Fitting a nanobody to a putative pre-16S rRNA nuclease

A surface that mixes greasy side chains with amides, charges and exposed backbone poses an awkward problem: a binder must cover the hydrocarbon without stranding polar groups away from water. The site here, formed by helices, strands and a loop of the putative pre-16S rRNA nuclease from Bacteroides thetaiotaomicron, is such a surface. All structures and binding effects are computed rather than measured, and may be mistaken.

Target sequence: MSRIVAIDYGRKRTGIAVSDTLQLIANGLTTVPTHELLNFIGGYVAKEPVERIIIGLPKQMNNEASENMKNIEPFVRSLKKRFPELPVEYVDERFTSVLAHRTMLEAGLKKKDRQNKALVDEISATIILQTYLESKRF

Starting nanobody (VHH): EVQLVESGGGLVQPGGSLTLSCAASGFTFILYQLAWYRQAPGKKRELVAFINIVGIATYMDSVKGRFTISRDNAKNSVYLQMNSLRAEDTAVYYCAAIPLRSLDTSWGQGTLVTVSS

A model of the two together, with the target as the first chain:
């Protein structure tokens, strides 16, 4: 068994979640500046057993989602070139960001906007990963 | 400081039911994933059920269809409904809180469930 890495790709910041090696629990790993994403994943995959990377598809509700898709394709192409044996899979996680944001508002978190954005990205990546893990189980 | 207090354990006959409760304090409950683990004598602690921050649940195969995990964010509580109990479910059951950025699990003291005639 090895880990699955989930990526919630953003234009400026990207949320990352990882599973345990038994693929039972999804947990947030970090949020990174998107321009550092390929190097971060490269370092992580070199040190940890990773079986698969999954990437949430952008939200289809605005132009921002469309622009993210333009950036995701080159990233995935670079990732596959560097790690040709590592499967990369897209998953459709519409409304994941909205759900994560609502969860933080219900908790009464009136913290700094920037900290909330990073937390939203991590929560979104965790939701993507947990949903994926459940779909693979009987 | 994270505090988890389990209750609801006890002696029950095979085929019976129990509801375990875990009251949580000392952290922002809605930002934590919650779980029930159990440890039978002579065995390692094992995951029984897991519920993420949006309420999606995962179960070990041997309890699927019999156990239900739920969370009540208004009461800062997580529950385990255990139905159709079997002797092999006998264990100390632990509530666990798992922060998003870490696998540093916080544990309760445990509550004993004994399934016996």
């Amino acid at each position: 068994m090895s880990r699955i890495v989930a990526i919630d790709y953003g234009r400026k910041r990207t949320g990352i979640a990882v599973s345990d090696t038994l693929q039972l629990i999804a947990n947030g790993l970090t949020t990174v500046p998107t321009h550092e994403l390929l190097n971060f994943i490269g370092g992580y995959v070199a040190k940890e057993p990773v079986e698969r990377i999954i990437i949430g598809l952008p939200k289809q509700m605005n132009n921002e989602a469309s622009e993210n898709m333009k950036n995701i394709e080159p990233f995935v192409r670079s990732l596959k070139k560097r790690f040709p044996e590592l499967p990369v899979e897209y998953v459709d996680e519409r409304f994941t960001s909205v759900l994560a944001h609502r969860t933080m508002l219900e908790a009464g978190l009136k913290k700094k906007d920037r900290q909330n954005k990073a937390l939203v990205d991590e929560i979104s990546a965790t939701i993507i990963l947990q949903t994926y893990l459940e779909s693979k189980r009987f | 400081e994270v505090q988890l207090v389990e209750s609801g354990g006890g002696l029950v006959q095979p085929g019976g039911s129990l509801t375990l409760s875990c009251a949580a304090s000392g952290f922002t409950f809605i930002l934590y994933q919650l779980a029930w683990y159990r440890q039978a004598p002579g065995k390692k602690r094992e995951l029984v059920a897991f519920i993420n921050i949006v309420g999606i649940a995962t179960y070990m195969d041997s309890v699927k269809g019999r156990f239900t995990i739920s969370r009540d964010n208004a009461k800062n509580s997580v529950y385990l409904q255990m139905n159709s109990l079997r002797a092999e479910d006998t264990a100390v059951y632990y509530c666990a809180a798992i922060p998003l950025r870490s696998l540093d699990t916080s544990w309760g003291q445990g509550t004993l469930v004994t399934v016996s005639s």

Numbering runs sequentially along each chain and follows no antibody scheme. Each round edits the current lead, the best design so far, and is compared with it.

Round 1. Should the binder carry L100F, its predicted affinity rises sharply. The starting design cannot be placed reliably on the target, so Leu100 offers no contacts for comparison. Phe100, in CDR3, nestles between the target's strand residues Asn27 and Gly28 and its helical Leu119, Glu122, Ile123 and Thr126. Bridging strand and helix may help settle the loop into one position. The edit is carried forward.

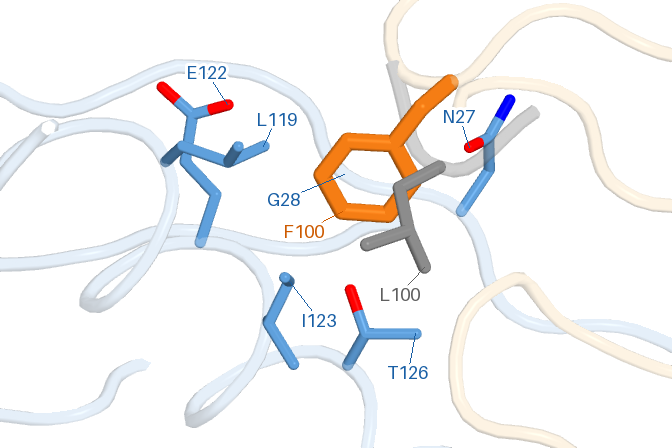
L100F, with the old side chain gray, the new one orange, and target residues Asn27, Gly28, Leu119, Glu122, Ile123 and Thr126 blue. Each close-up shows one of several predicted models, with close polar atoms joined by dashes; a bond that most other predictions lack is treated as absent in the text.

Round 2. I56L is predicted to be neutral for binding. Either isomer at this CDR2 position rests against target Ile127, so the branching of the side chain seems to matter little. Elsewhere, binder Leu47 meets target Ile25, while binder Lys64 reaches target Phe138 and nears the similarly charged Arg137. The current lead keeps Ile56.

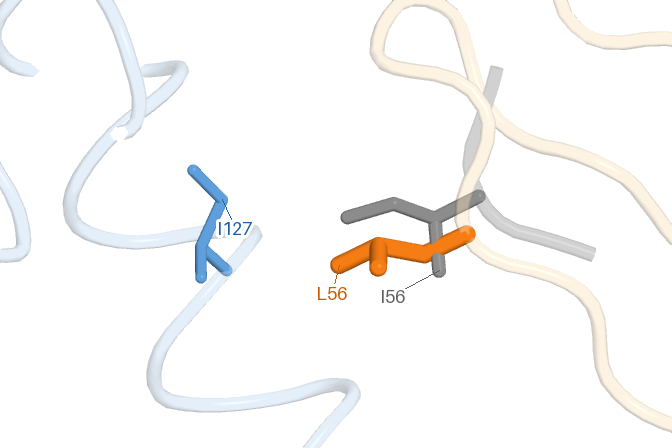
I56L beside target Ile127.

Round 3. The binder bearing S102Q is expected to stick less well than the current lead. This CDR3 residue makes a backbone hydrogen bond to target Asn27 before and after, and the longer amide finds no new partner. CDR1 gains contacts with target Asn27, Gly108 and Leu109, so the contacts do not explain the decline. Ser102 stays.

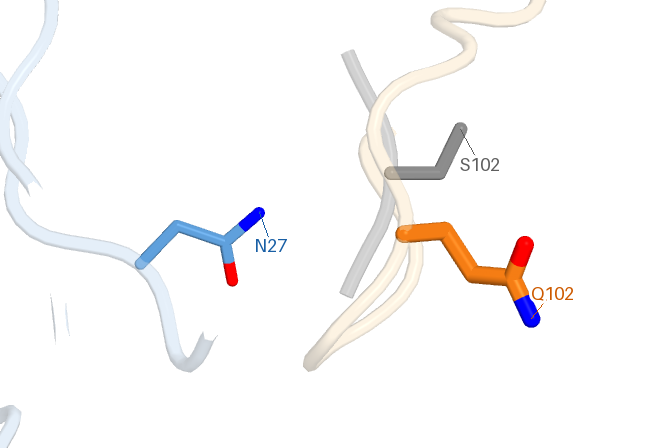
S102Q beside target Asn27.

Round 4. With I53F, the modelled grip is about the same. Ile53 in CDR2 leans on target Ile123, whereas the phenyl ring only grazes target Asn27, Thr103, Ala107 and Thr126. Hydrogen bonds from binder Gln33 to target Asn27 and from binder Thr58 to target Gln130 disappear, perhaps offset by new packing from binder Ile30, Leu31 and Leu47. The edit is set aside.

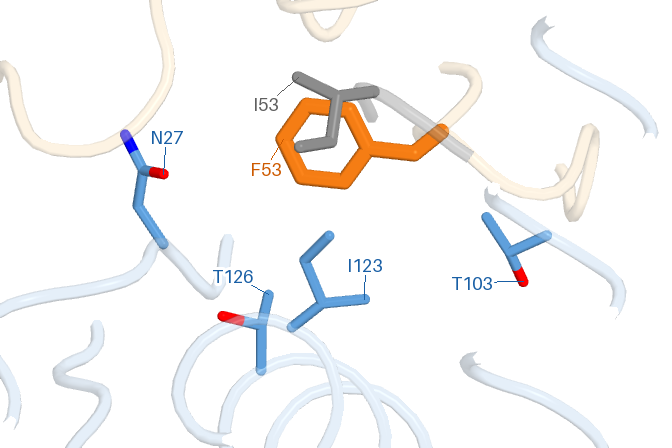
I53F with target Asn27, Thr103, Ile123 and Thr126.

Round 5. Should the binder carry S102H, its computed affinity slips slightly. The backbone hydrogen bond to target Asn27 persists, and the imidazole adds no contact of its own. Binder Leu47 and Arg101 gain some packing and binder Lys64 nears target Arg137, but none of this clearly accounts for the small loss. Serine remains.

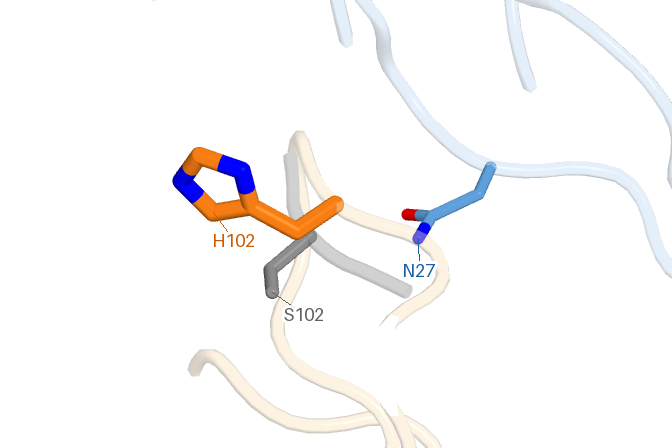
S102H beside target Asn27.

Round 6. T58Y is predicted to be strongly beneficial relative to the current lead. Thr58 in CDR2 hydrogen bonds to Gln130 and Glu134 on a target helix. Tyrosine gives up those bonds and lies against both residues, while the binder's framework residues Leu47 and Met60 meet target Ile25 and Arg137, respectively. Glutamine and glutamate have hydrocarbon stems, and covering them with a ring of suitable size may be worth more than hydrogen bonds that water can also supply. T58Y joins L100F in the current lead.

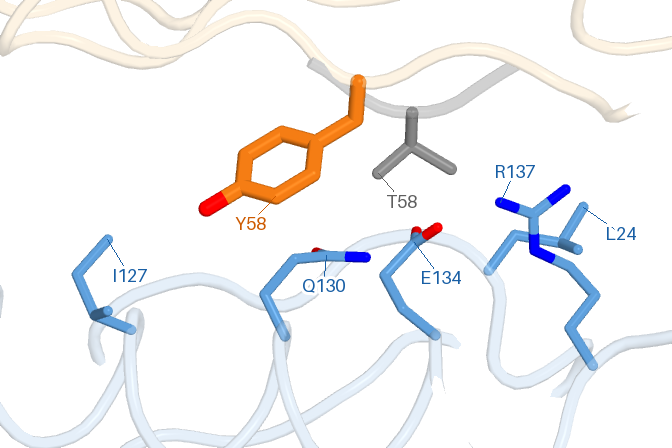
T58Y with target Leu24, Ile127, Gln130, Glu134 and Arg137.

Round 7. The binder bearing Y58H is expected to stick about as well as the current lead. The smaller ring still covers target Gln130 but no longer reaches Glu134, and binder Met60 parts from target Arg137. This suggests that a modest ring over Gln130 supplies much of what the position offers. Tyr58 is retained.

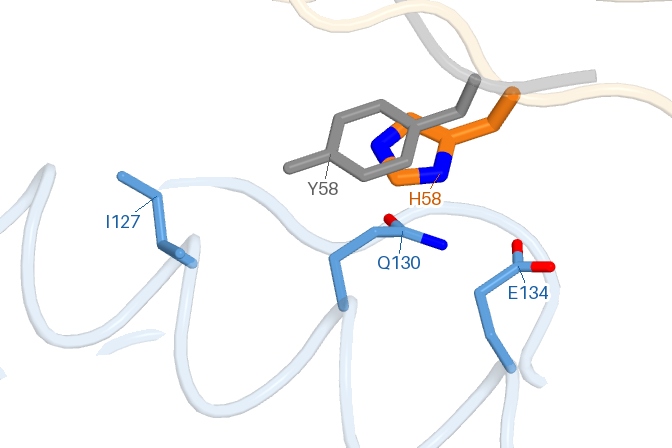
Y58H with target Ile127, Gln130 and Glu134.

Round 8. With Y58W, the predicted grip is far weaker. Tryptophan covers target Gln130 and Glu134 as tyrosine does, and even adds a hydrogen bond to Glu134. However, target Arg137 loses its backbone hydrogen bond with binder Tyr59 and its contact with binder Met60. The bulkier indole may displace this stretch of the binder, at a cost that new packing elsewhere does not repay. The edit is dropped.

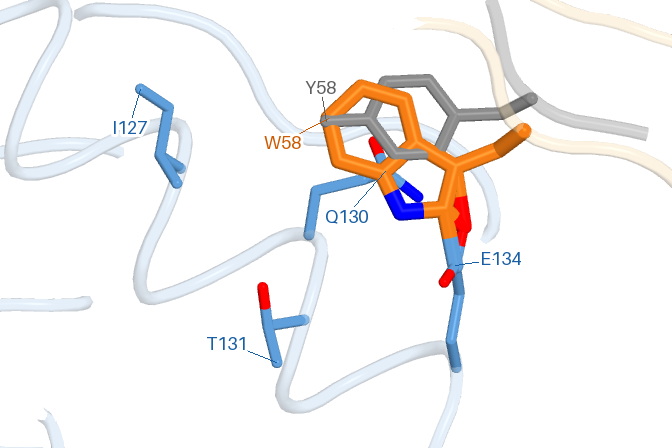
Y58W with target Ile127, Gln130, Thr131 and Glu134.

Round 9. Should the binder carry L31M, its computed affinity holds steady. Leu31 in CDR1 only brushes target Leu119, and the longer, flexible methionine makes fuller contact. Meanwhile binder Val54, Met60 and Leu103 lose touch with target Ile123, Arg137 and Asp20, respectively, so gains and losses may cancel. Leu31 stays.

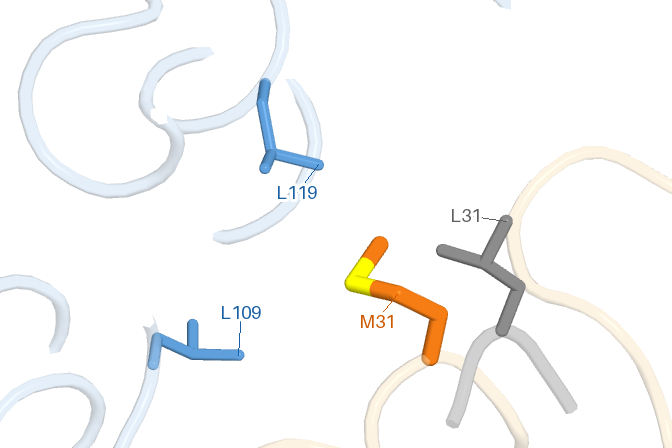
L31M with target Leu109 and Leu119.

Round 10. P99G is predicted to be detrimental to binding. Both residues at this CDR3 position make a backbone hydrogen bond to target Asn27. Contacts shift elsewhere, with binder Tyr59 and Met60 both releasing target Arg137. Glycine allows far more backbone freedom than other residues, which plausibly makes the loop costlier to order on binding. Pro99 is kept.

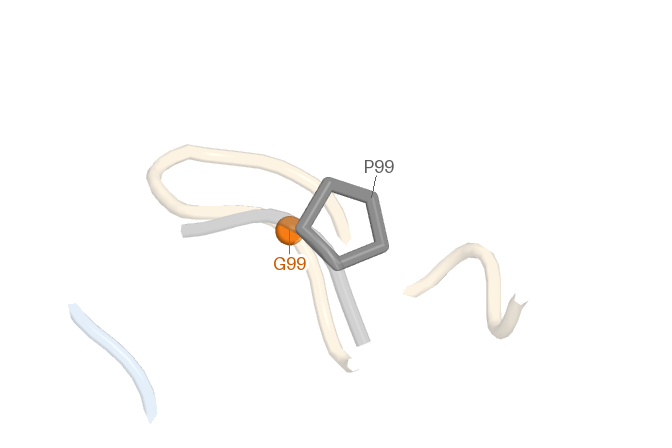
P99G, with no target residue near enough to be drawn.

Round 11. The binder bearing L103F is expected to stick better than the current lead. Leu103 in CDR3 touches target Asp20 and Asn27. Phenylalanine keeps both and extends over target Val18, Ser19 and Ile25, so its broad face probably buries more of this partly hydrophobic patch of strand and loop. Binder Lys64 also moves away from the positive charge of target Arg137. L103F is carried forward with T58Y+L100F.

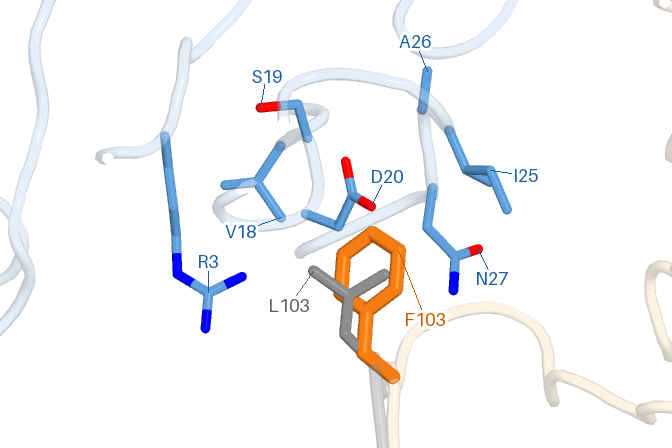
L103F with target Arg3, Val18, Ser19, Asp20, Ile25, Ala26 and Asn27.

Round 12. With Q33N, the modelled grip hardly changes. Gln33 in CDR1 hydrogen bonds to the backbone of target Ala26, and the shorter amide bonds to neighboring Asn27 instead. Binder Arg101 likewise moves its backbone bond from target Asn27 to Gly28. These look like even trades along the same strand, and Gln33 remains.

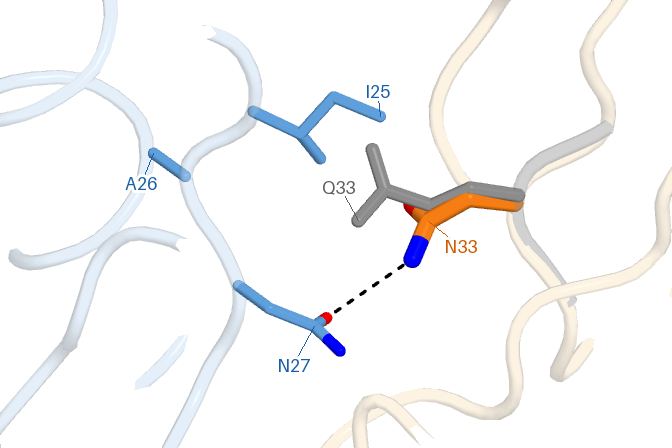
Q33N with target Ile25, Ala26 and Asn27.

Round 13. Should the binder carry P99K, its predicted affinity stays level. Lysine preserves the backbone hydrogen bond to target Asn27 and finds no charged partner. Binder Ser102 loses its own bond to Asn27, while binder Ile53 and Ile56 gain packing. Proline's ring thus appears dispensable, perhaps because lysine also restricts the backbone more than glycine does. The current lead is unchanged.

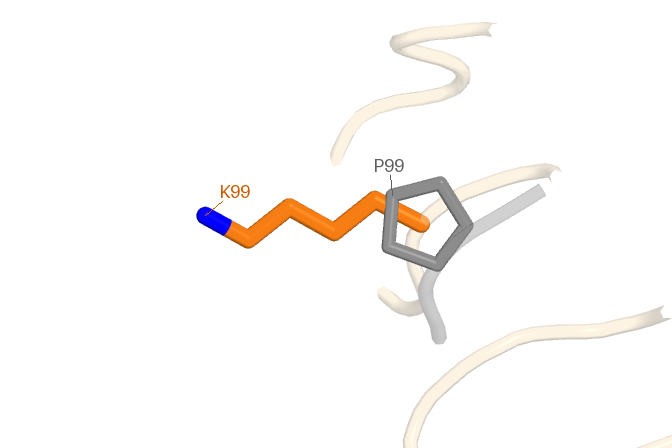
P99K, with no target residue within drawing range.

Round 14. F100Q is computed to be neutral for binding. In the current lead, Phe100 contacts target Gly28, Leu119, Glu122 and Ile123. Glutamine keeps only Leu119 of these but hydrogen bonds to target Asn27, and binder Asp61 gains a salt bridge with target Arg137. Polar gains may replace the lost packing, so a ring seems unnecessary here, at least with Tyr58 and Phe103 in the binder. Phe100 stays.

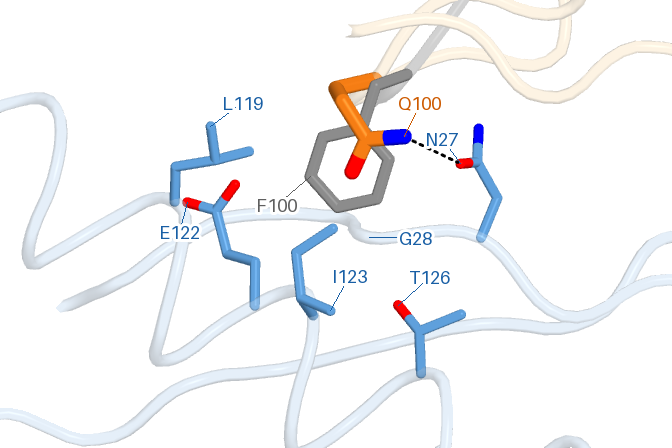
F100Q with target Asn27, Gly28, Leu119, Glu122, Ile123 and Thr126.

Round 15. The binder bearing R101Y probably sticks less well than the current lead, though this prediction is uncertain. Arg101 in CDR3 lies against target Glu122, forms a salt bridge with it, and makes a backbone hydrogen bond to target Asn27. Tyrosine touches target Gly28, Leu29 and Glu122 and hydrogen bonds to the glutamate, but a neutral hydroxyl may be a poor substitute for a positive charge. The edit is not kept.

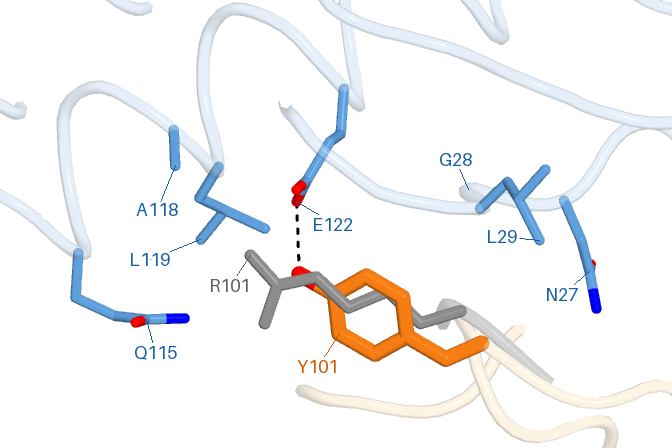
R101Y with target Asn27, Gly28, Leu29, Glu122 and nearby residues.

Round 16. With R101D, the predicted grip weakens. Aspartate only skims target Asn27 and Gly28, and arginine's salt bridge and backbone bond are gone. Binder Asp61 pairs with target Arg137 and binder Phe100 gains a backbone bond to target Gly28, apparently without making up the loss. Both replacements suggest that target Glu122 favors a long, positive partner. Arg101 remains.

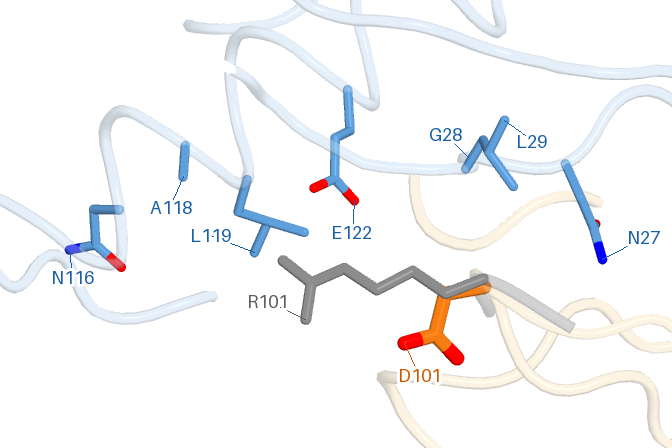
R101D with target Asn27, Gly28, Leu119, Glu122 and nearby residues.

Round 17. Should the binder carry P99Y, its computed affinity falls. The backbone hydrogen bond to target Asn27 survives, but the ring finds nothing on the target to cover. Binder Arg101 and Ser102 lose their backbone bonds to Asn27 as binder Phe100 gains one, suggesting that the loop rearranges unfavorably around the added bulk. Proline is retained.

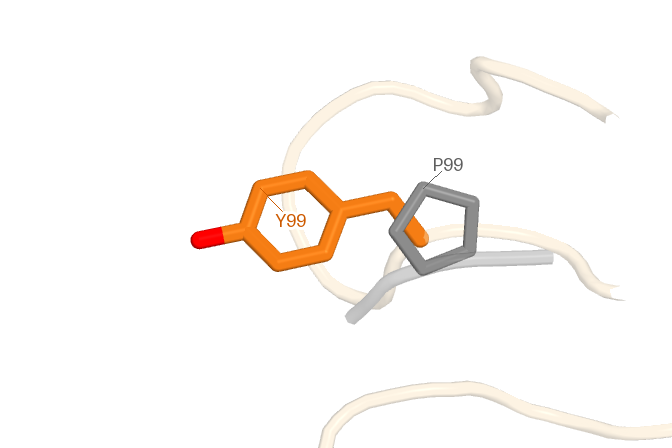
P99Y, with no target residue close enough to appear.

Round 18. S102Q, now made on T58Y+L100F+L103F, is predicted to be neutral for binding. As in round 3, serine and glutamine both offer only the backbone hydrogen bond to target Asn27. This time binder Val54 gains contact with target Ala107, and binder Ile56 with target Leu99 and Thr103. The earlier penalty does not recur, so the edit's effect seems to depend on the surrounding sequence. Ser102 stays.

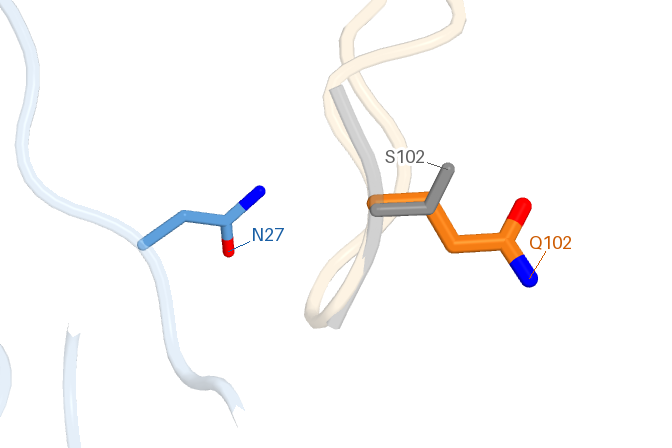
S102Q next to target Asn27.

The best design overall is T58Y+L100F+L103F, which has a confidently modelled interface and is predicted to bind far better than the start.

Final sequence: EVQLVESGGGLVQPGGSLTLSCAASGFTFILYQLAWYRQAPGKKRELVAFINIVGIAYYMDSVKGRFTISRDNAKNSVYLQMNSLRAEDTAVYYCAAIPFRSFDTSWGQGTLVTVSS

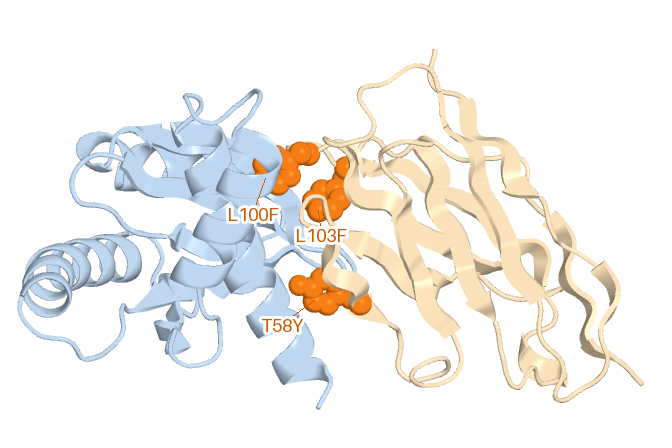
The whole final complex, with the target pale blue, the binder pale orange, and the side chains of T58Y+L100F+L103F as orange spheres.

The predictions favor a binder whose CDR3 backbone hydrogen bonds to target Asn27 while its side chains reach the surrounding surface. Binder position 100 does well with phenylalanine between target Gly28 and the helix bearing Leu119 and Ile123, although glutamine serves equally in the improved design. Position 101 favors arginine opposite target Glu122, and position 103 favors phenylalanine over target Val18 and Ile25. In CDR2, position 58 prefers a medium ring, tyrosine or histidine, against target Gln130. Binder Leu47, Phe50, Ile53, Val54 and Met60 supply the surrounding hydrophobic contact, and an amide at position 33 bonds to the target strand.

The predictions argue against tryptophan at binder position 58, glycine or tyrosine at 99, and aspartate or probably tyrosine at 101. Enlarging Ser102 is at best neutral, and the hydrophobic swaps tried at 31, 53 and 56 bring no predicted gain. On this surface, the modelled improvements come from rings that fit the patch beneath them, and neither extra bulk nor an extra hydrogen bond is enough by itself.